# Designing a minibinder for an IS200-like transposase

A tyrosine stands out on this target, an IS200-like transposase protein from an unclassified Planctomycetota bacterium. Its backbone pairs with the fourth strand of a 75-residue minibinder, while its ring meets the binder's helix. All structures and binding outcomes here are computed predictions, with no experiment behind them.

Target: MKKIIGYMLTWTAYGSWLQGDRRKYVKDGQILDPNPSLENHNKECLQYPAVSLNLVQRELINKAIHEEAAELKQAIHALAVRTNHVHLVVDCNFISVASAVSHYKNAARLKLQENGFIGKLWTKGYSVRYCFNDTQLNNVIKYVNNHNAEHSSENPQLHVGG

Starting binder: METEERENLKEALELAQEIIAEQPKVKSLKFVKEGDAYIFEGYDKDGNKIITIIVRKDENGEYYVIVDIYNDDLN

Co-folded model of the target and the binder:
């Protein structure tokens, strides 16, 4: 019986994709985000402008995600909303991961639409890192919190557009 | 120690199999073993990759599971 105690979700703003070499996930004691292989075809076929989230939009999304987590009764351990991606660490609860992602993505989109956003907000898809114990959960919490603490600027750990 | 590590791997692989089974659009599966990583790639009927699951051991010897979903119809 698997015992999942929490998970880290990652998804990207429209026109950005997660990147990384899965064979280099652990380097110098750091956990690197997995990145689905760049799908250059999809990037080249964008039908809406690529999205880079400004500070106001990131704050609105942060608020929307916290409000939605309260609605879902899902505790947030860490949240980072960056210019081109979101990291969210939560407890497991009764809802599926796919359902949780749907709720969070939709809550953020609705909040931005109420504030004038037009177009597509998110790239289809997401990444999940499952945590089976407190050590693994703490590692992803630290990763997300370091993401927030290291900069007000975009960190190169995530490749945008390729 | 090694017994705990084998149970951790077993649990991670069981999760991977459960996740794949929950993907009705997956019509073919490709397995790739690269170093310490167990990689499962699921494809739809048209040959599009729709899911990747990676089971890998971290530097502390504990297995973790990463799942990438490429198309969730949420924009």
């Amino acid at each position: 019986m698997k015992k999942i105690i929490g998970y880290m979700l990652t998804w990207t703003a429209y026109g950005s994709w997660l990147q990384g070499d899965r064979r280099k996930y652990v380097k110098d004691g750091q956990i690197l985000d997995p990145n689905p292989s760049l799908e250059n075809h999809n990037k080249e076929c964008l039908q809406y402008p690529a999205v880079s989230l400004n500070l106001v939009q990131r704050e609105l999304i942060n608020k929307a995600i916290h409000e939605e987590a309260a609605e879902l009764k899902q505790a947030i351990h860490a949240l980072a909303v960056r210019t081109n991606h979101v990291h969210l660490v939560v407890d497991c609860n009764f809802i599926s991961v796919a359902s949780a992602v749907s709720h969070y993505k939709n809550a953020a989109r609705l909040k931005l639409q109420e504030n004038g956003f037009i177009g597509k907000l998110w790239t289809k898809g997401y990444s999940v890192r499952y945590c089976f114990n407190d050590t693994q959960l703490n590692n992803v919490i630290k990763y997300v919190n370091n993401h927030n603490a290291e900069h007000s600027s975009e960190n190169p750990q995530l490749h945008v557009g390729g | 120690m090694e017994t705990e590590e084998r149970e951790n791997l077993k649990e991670a692989l069981e999760l991977a199999q459960e996740i794949i089974a929950e993907q009705p659009k997956v019509k073919s599966l490709k397995f790739v073993k690269e170093g310490d990583a167990y990689i499962f790639e699921g494809y739809d009927k048209d040959g599009n990759k729709i899911i990747t699951i990676i089971v890998r051991k971290d530097e502390n010897g504990e297995y973790y599971v990463i799942v990438d979903i490429y198309n969730d119809d949420l924009n």

Each variant is compared with the reference, the best design so far, and only improvements carry forward. Swapped residues belong to the binder, and the partners they touch belong to the target.

## Arg56Met, Ile66Met, Ile69Leu

Problem: Arg56 hydrogen-bonds to target Arg22, Ile66 touches Tyr25 and Arg129, and Ile69 pairs backbones with Tyr126. Does binding get worse or better?

Solution: Worse, by prediction. The binder shifts, Met56 loses Arg22, Met66 meets Gly20 and Ser127, and Leu69 touches Lys124. Losing the Tyr126 pairing probably contributes.

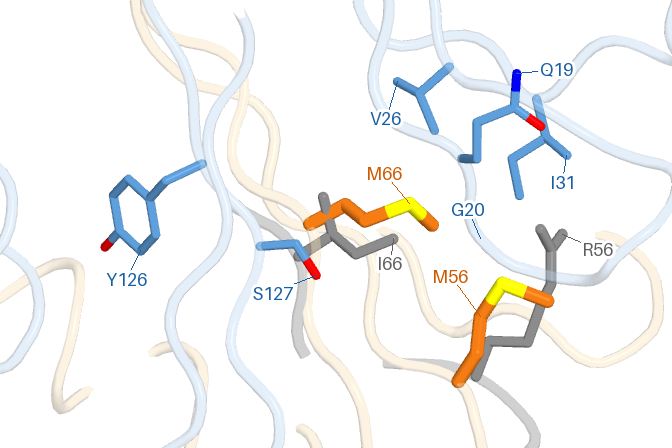
Ile66Met and Arg56Met near target Ser127 and Ile31, with the old binder overlaid on the new pose (old side chains gray, new orange, target blue). These views use one predicted model apiece and draw its polar contacts as dashes; only those that persist from model to model count as bonds in the text.

## Ile66Asp, Asn75Gln

Problem: Ile66 rests against target Tyr25 and Arg129, while Asn75 pairs backbones with Leu121 and Trp122. Does this variant weaken or strengthen association?

Solution: It strengthens predicted association and becomes the reference. Asp66 forms salt bridges with Arg22 and Arg129, and Gln75 preserves the pairing. A carboxylate between two arginines is the likelier cause, though neither swap is tested alone.

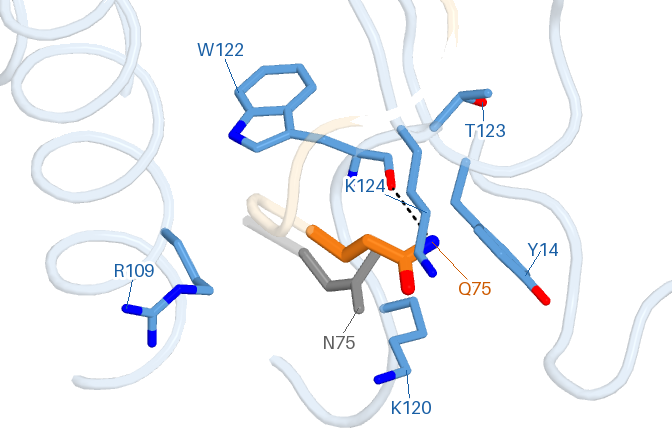
Asn75Gln near target Lys120, Trp122 and Lys124.

## Glu41Asp, Arg56Asn, Glu59Asp

Problem: Glu41 forms a salt bridge with target Arg23, Arg56 hydrogen-bonds to Val26, and Glu59 touches Asp28. How would these swaps change engagement?

Solution: Modelled engagement stays about level. The shorter side chains largely lose those contacts, which suggests they are dispensable, although a new bridge from binder Asp73 to Lys124 may compensate.

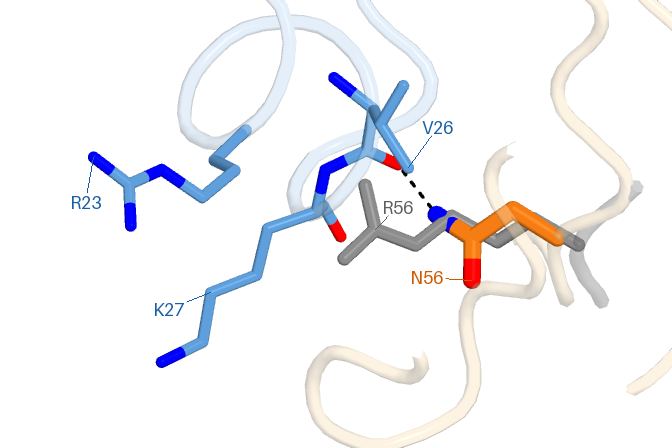
Arg56Asn near target Val26 and Lys27.

## Val32Asn, Leu74Thr

Problem: Val32 grazes target Arg23, and Leu74 lies against Val101, Ser102 and Lys105. What do these swaps do to affinity?

Solution: Predicted affinity holds steady. Asn32 remains peripheral. Thr74 touches only Lys105 but keeps its backbone hydrogen bond there, so leucine's bulk seems unnecessary.

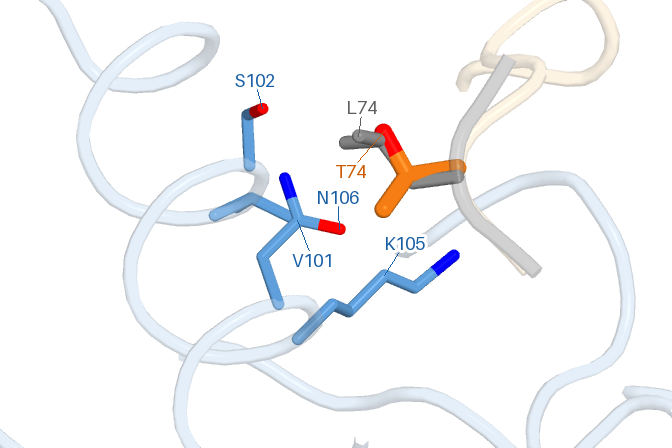
Leu74Thr near target Val101, Ser102 and Lys105.

## Glu11Asp, Arg56Lys, Tyr70Asn

Problem: Glu11 brushes target Lys2, Arg56 hydrogen-bonds to Val26, and Tyr70 skims Lys124 and Gly125. Is binding worse or better?

Solution: Worse, the prediction says. Asp11 settles against Lys2, Lys56 has no lasting partner, and Asn70 stays marginal. Binder Gln75 loses a hydrogen bond to Trp122, but the contacts single out no responsible swap.

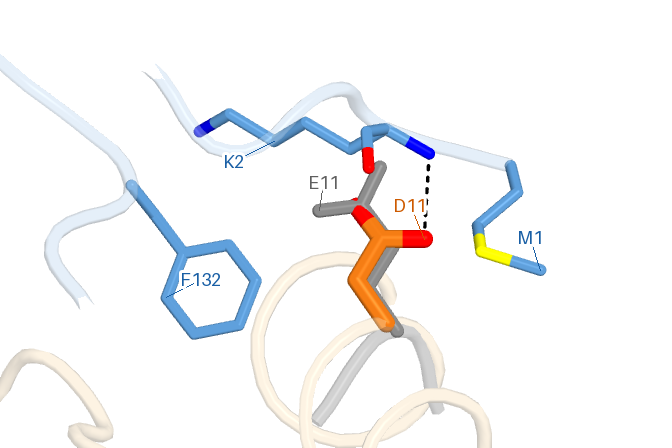
Glu11Asp near target Lys2 and Phe132.

## Tyr64Phe, Val67Ile, Asp68Tyr

Problem: Tyr64 touches target Arg129, Val67 pairs with Val128, and Asp68 bonds to Arg22 and Ser127. Does association weaken or strengthen?

Solution: Computed association weakens. Phe64 and Ile67 keep those contacts, but Tyr68 trades a salt bridge and hydrogen bond for packing against Ser127 and Leu158. The binder shifts, perhaps to accommodate the added bulk.

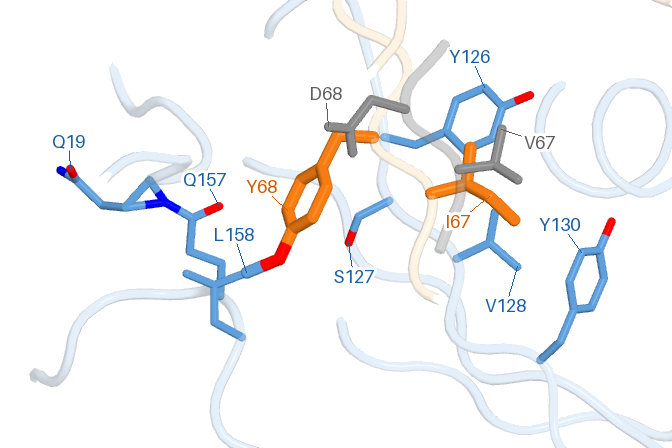
Asp68Tyr and Val67Ile near target Ser127, Val128 and Leu158.

## Glu18Lys, Tyr63Met, Leu74Val

Problem: Glu18 has no stable partner, Tyr63's backbone bonds to target Gln136, and Leu74 touches Val101, Ser102 and Lys105. How would engagement change?

Solution: Predicted engagement strengthens, making this the reference. Lys18 reaches Met1, Met63 keeps the backbone bond, and Val74 exchanges Val101 for Asn106. The binder shifts, possibly into a better fit, and no single swap can take the credit.

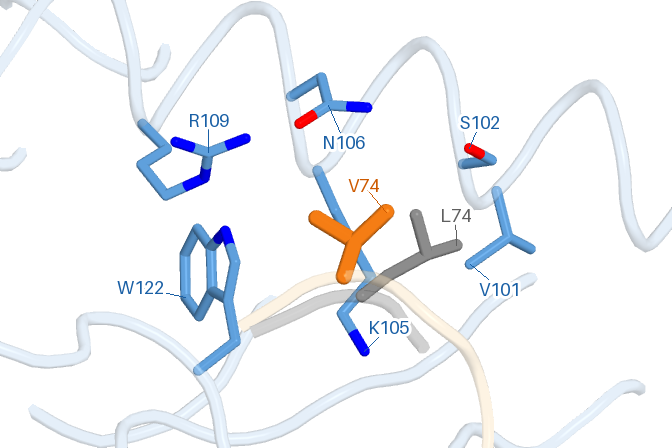
Leu74Val near target Ser102, Lys105 and Asn106.

## Leu15Met, Glu41Asn, Glu59Ser

Problem: Leu15 leans on target Phe132, while Glu41 and Glu59 now lack steady partners. What happens to affinity?

Solution: Nothing meaningful is predicted. Met15 still meets Phe132, apparently an equivalent hydrophobic contact, and the other two positions remain free.

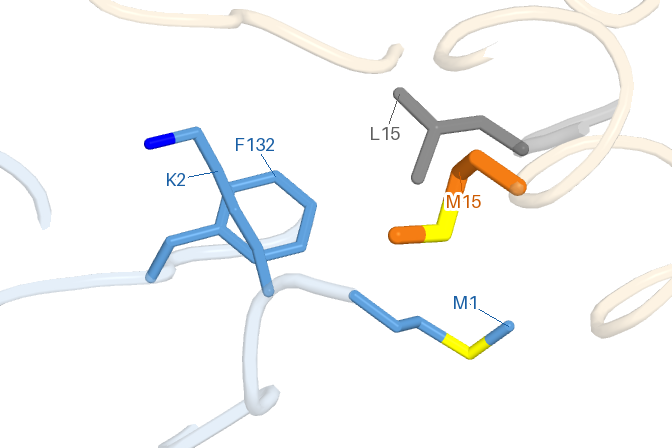
Leu15Met near target Lys2 and Phe132.

## Glu62Val, Asp66Glu, Gln75Glu

Problem: Glu62 bonds to target Lys2 and Asn133, Asp66 bridges to Arg129, and Gln75 hydrogen-bonds to Lys120 and Trp122. Does binding get worse or better?

Solution: Predicted binding gets worse, despite new salt bridges from Glu66 to Arg22 and Glu75 to Lys120. Val62 loses its polar bonds, and Glu75 drops a hydrogen bond to Trp122 while staying paired. These losses may outweigh the gains.

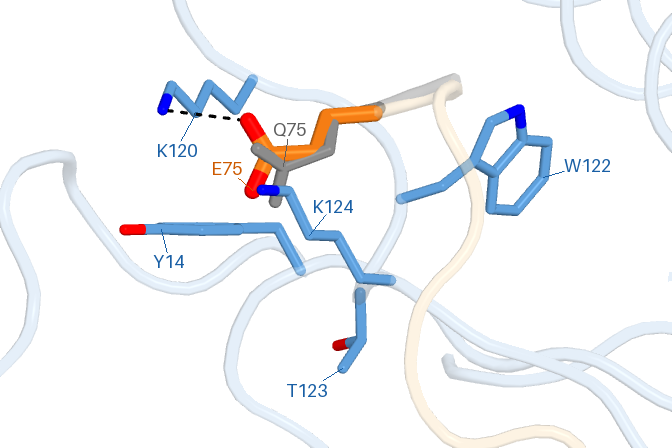
Gln75Glu near target Lys120 and Trp122.

## Ile19Glu, Val65Asn

Problem: Ile19 and Val65 both touch target Tyr130, and Val65 also meets Phe132. Do these swaps weaken or strengthen association?

Solution: Neither, as modelled. Both new residues touch Tyr130. Asn65 loses Phe132 but retains backbone pairing with Tyr130, which may suffice.

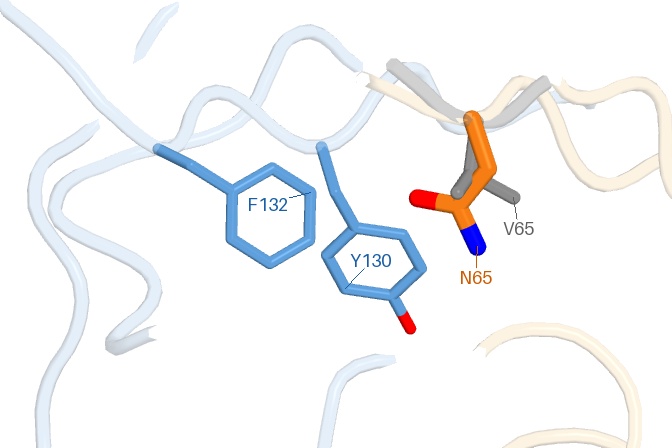
Val65Asn near target Tyr130 and Phe132.

## Arg56Lys, Tyr70Arg, Asp72Thr

Problem: Arg56 is now unengaged, Tyr70 grazes target Lys124, and Asp72 bonds to Lys105 and Gly125. How would this variant change engagement?

Solution: It weakens predicted engagement. All three new residues make only glancing contacts, and binder Val74 loses its backbone bond to Lys105. Removing Asp72's salt bridge probably loosens the binder's tail.

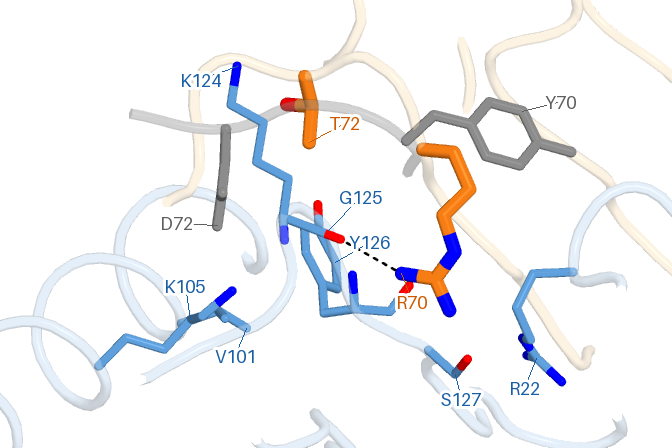
Tyr70Arg and Asp72Thr near target Lys105, Lys124 and Gly125.

## Asp66Ser, Val74Phe

Problem: Asp66 bridges to target Arg129, and Val74 sits against Ser102, Lys105 and Asn106. What do these swaps do to affinity?

Solution: They lower predicted affinity. Uncharged Ser66 scarcely reaches Arg129, and Phe74 loses Asn106. The missing salt bridge is a plausible cause, though the bulky ring may contribute.

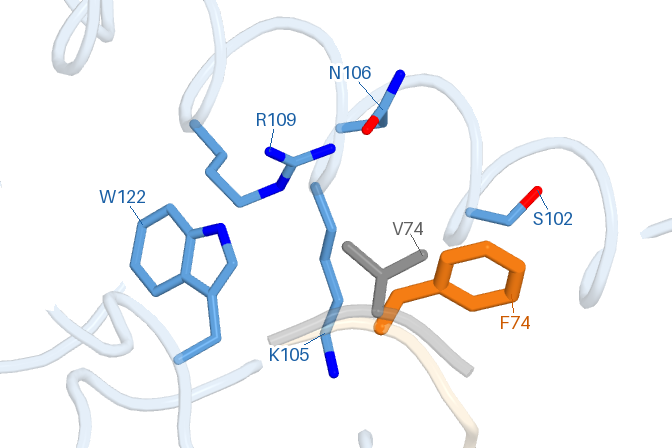
Val74Phe near target Ser102, Lys105 and Asn106.

## Ile19Met, Glu59Lys

Problem: Ile19 touches target Tyr130, and Glu59 has no regular partner. Is binding worse or better?

Solution: Most likely neither, by prediction. Met19 keeps the ring contact, and Lys59 remains unengaged, which probably explains why reversing its charge matters little.

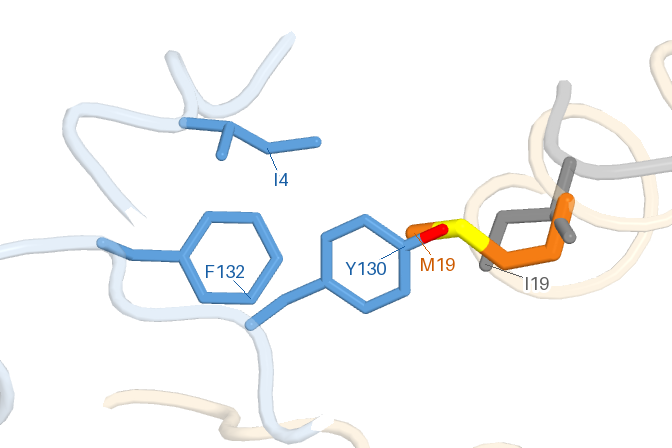
Ile19Met near target Ile4 and Tyr130.

## Asp68Asn, Asp72Gly

Problem: Asp68 hydrogen-bonds to target Ser127, and Asp72 holds Lys105, Gly125 and Tyr126. Does association weaken or strengthen?

Solution: Modelled association weakens. Asn68 keeps Ser127, but Gly72 lets go, the binder shifts, and its Val74 leaves Lys105 and Asn106. This again suggests that Asp72 anchors the tail.

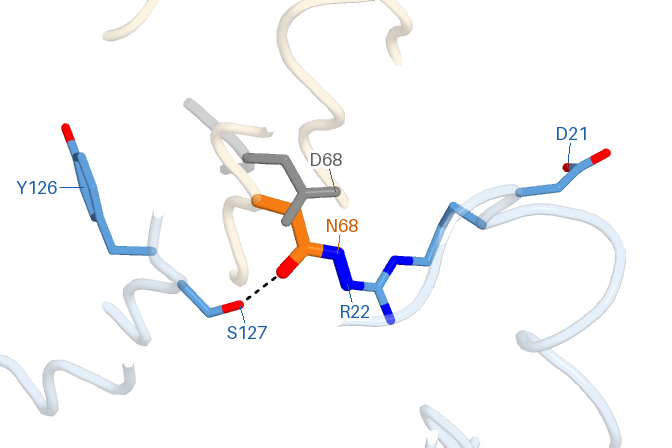
Asp68Asn near target Arg22 and Ser127.

## Ile19Arg, Asp68Glu

Problem: Ile19 rests on target Tyr130, and Asp68 bonds to Ser127. How would these swaps change engagement?

Solution: Computed engagement is essentially unchanged. Arg19 still lies against Tyr130, while Glu68 trades Ser127 for a salt bridge with Arg22, apparently an even exchange.

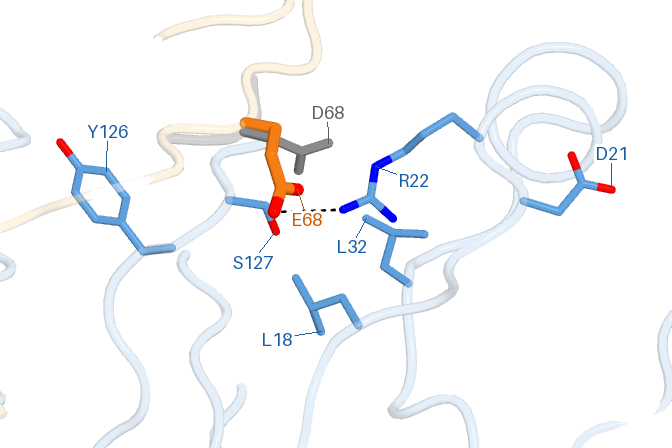
Asp68Glu near target Arg22 and Ser127.

## Val65Glu, Asp66Glu

Problem: Val65 touches target Tyr130 and Phe132, and Asp66 bridges to Arg129. What happens to affinity?

Solution: Expected affinity falls. Those contacts survive and Glu66 adds a bridge to Arg22, but the binder shifts. Placing a charge against aromatic rings, or lengthening the acid at 66, may be costly.

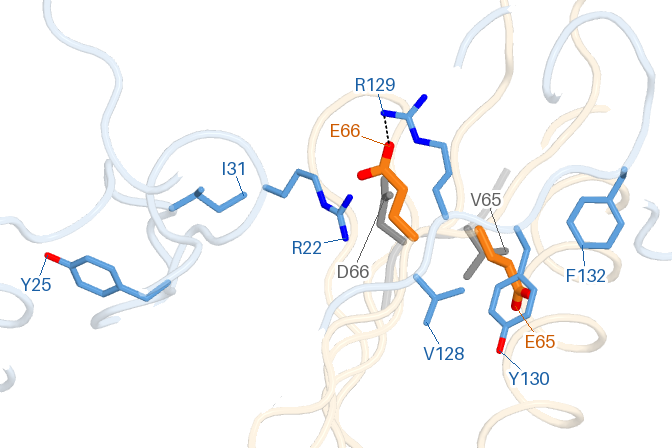
Asp66Glu and Val65Glu near target Arg22, Arg129, Tyr130 and Phe132.

## Asp58Arg, Tyr64His, Val65Tyr

Problem: Asp58 hydrogen-bonds to target Gln136, Tyr64 lies against Arg129, and Val65 meets Tyr130 and Phe132. Does binding get worse or better?

Solution: Worse, as computed. Tyr65 keeps its contacts, but His64 only skims Arg129. Arg58 leaves Gln136 and approaches that same arginine, probably adding repulsion.

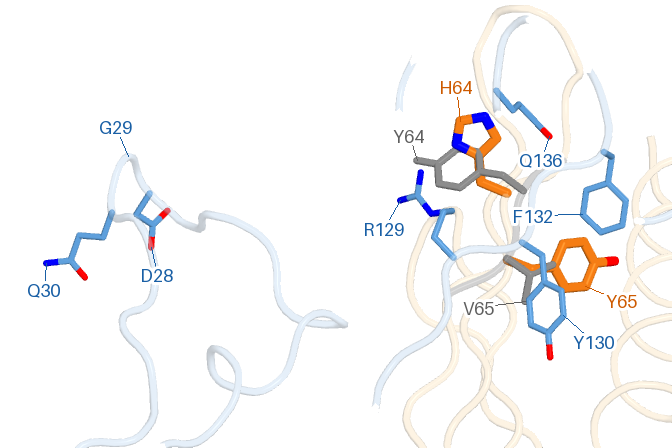
Val65Tyr and Tyr64His near target Arg129, Tyr130 and Phe132.

## Lys18Tyr, Tyr64Arg, Val74Gln

Problem: Lys18 touches target Met1, Tyr64 meets Arg129, and Val74 holds the helix around Lys105. Does this variant weaken or strengthen association?

Solution: It greatly weakens predicted association. The binder docks differently: Tyr18 meets Leu18, Arg64 moves to Tyr126, Val128 and Tyr130, and Gln74 detaches. Repulsion between binder Arg64 and target Arg129 may help upset the original arrangement.

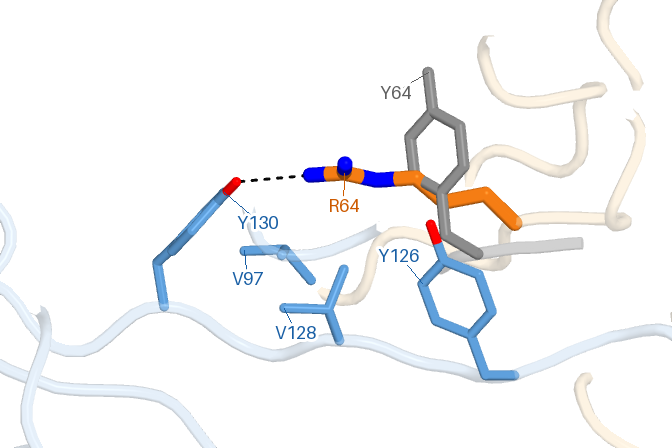
Tyr64Arg near target Tyr126, Val128 and Tyr130, with the old binder overlaid on the new pose.

## What this target wants

The best design carries Glu18Lys, Tyr63Met, Ile66Asp, Leu74Val and Asn75Gln. It is predicted to bind far better than the start, with a confidently modelled interface.

Final binder: METEERENLKEALELAQKIIAEQPKVKSLKFVKEGDAYIFEGYDKDGNKIITIIVRKDENGEMYVDVDIYNDDVQ

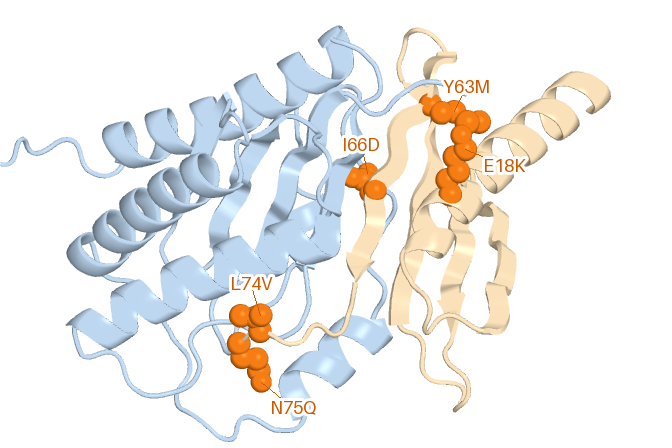
The final complex, with the target pale blue, the binder pale orange and changed side chains as orange spheres.

The predictions favor a binder strand whose positions 65, 67 and 69 pair with target Tyr130, Val128 and Tyr126, using valine or isoleucine. Target Arg129 is best served by tyrosine at binder position 64 and a short acid at 66, while either acid suits 68. In the tail, they favor Asp72 against target Lys105, a compact residue at 74, and Gln75 pairing with target Leu121 and Trp122. Binder positions 19, 41 and 59 tolerate variety.

Because the swaps come in groups, the warnings are inferences: avoid positive charge near target Arg129, removal of binder Asp72, and large rings at binder positions 65, 68 or 74. Extra salt bridges alone do not ensure better predicted binding.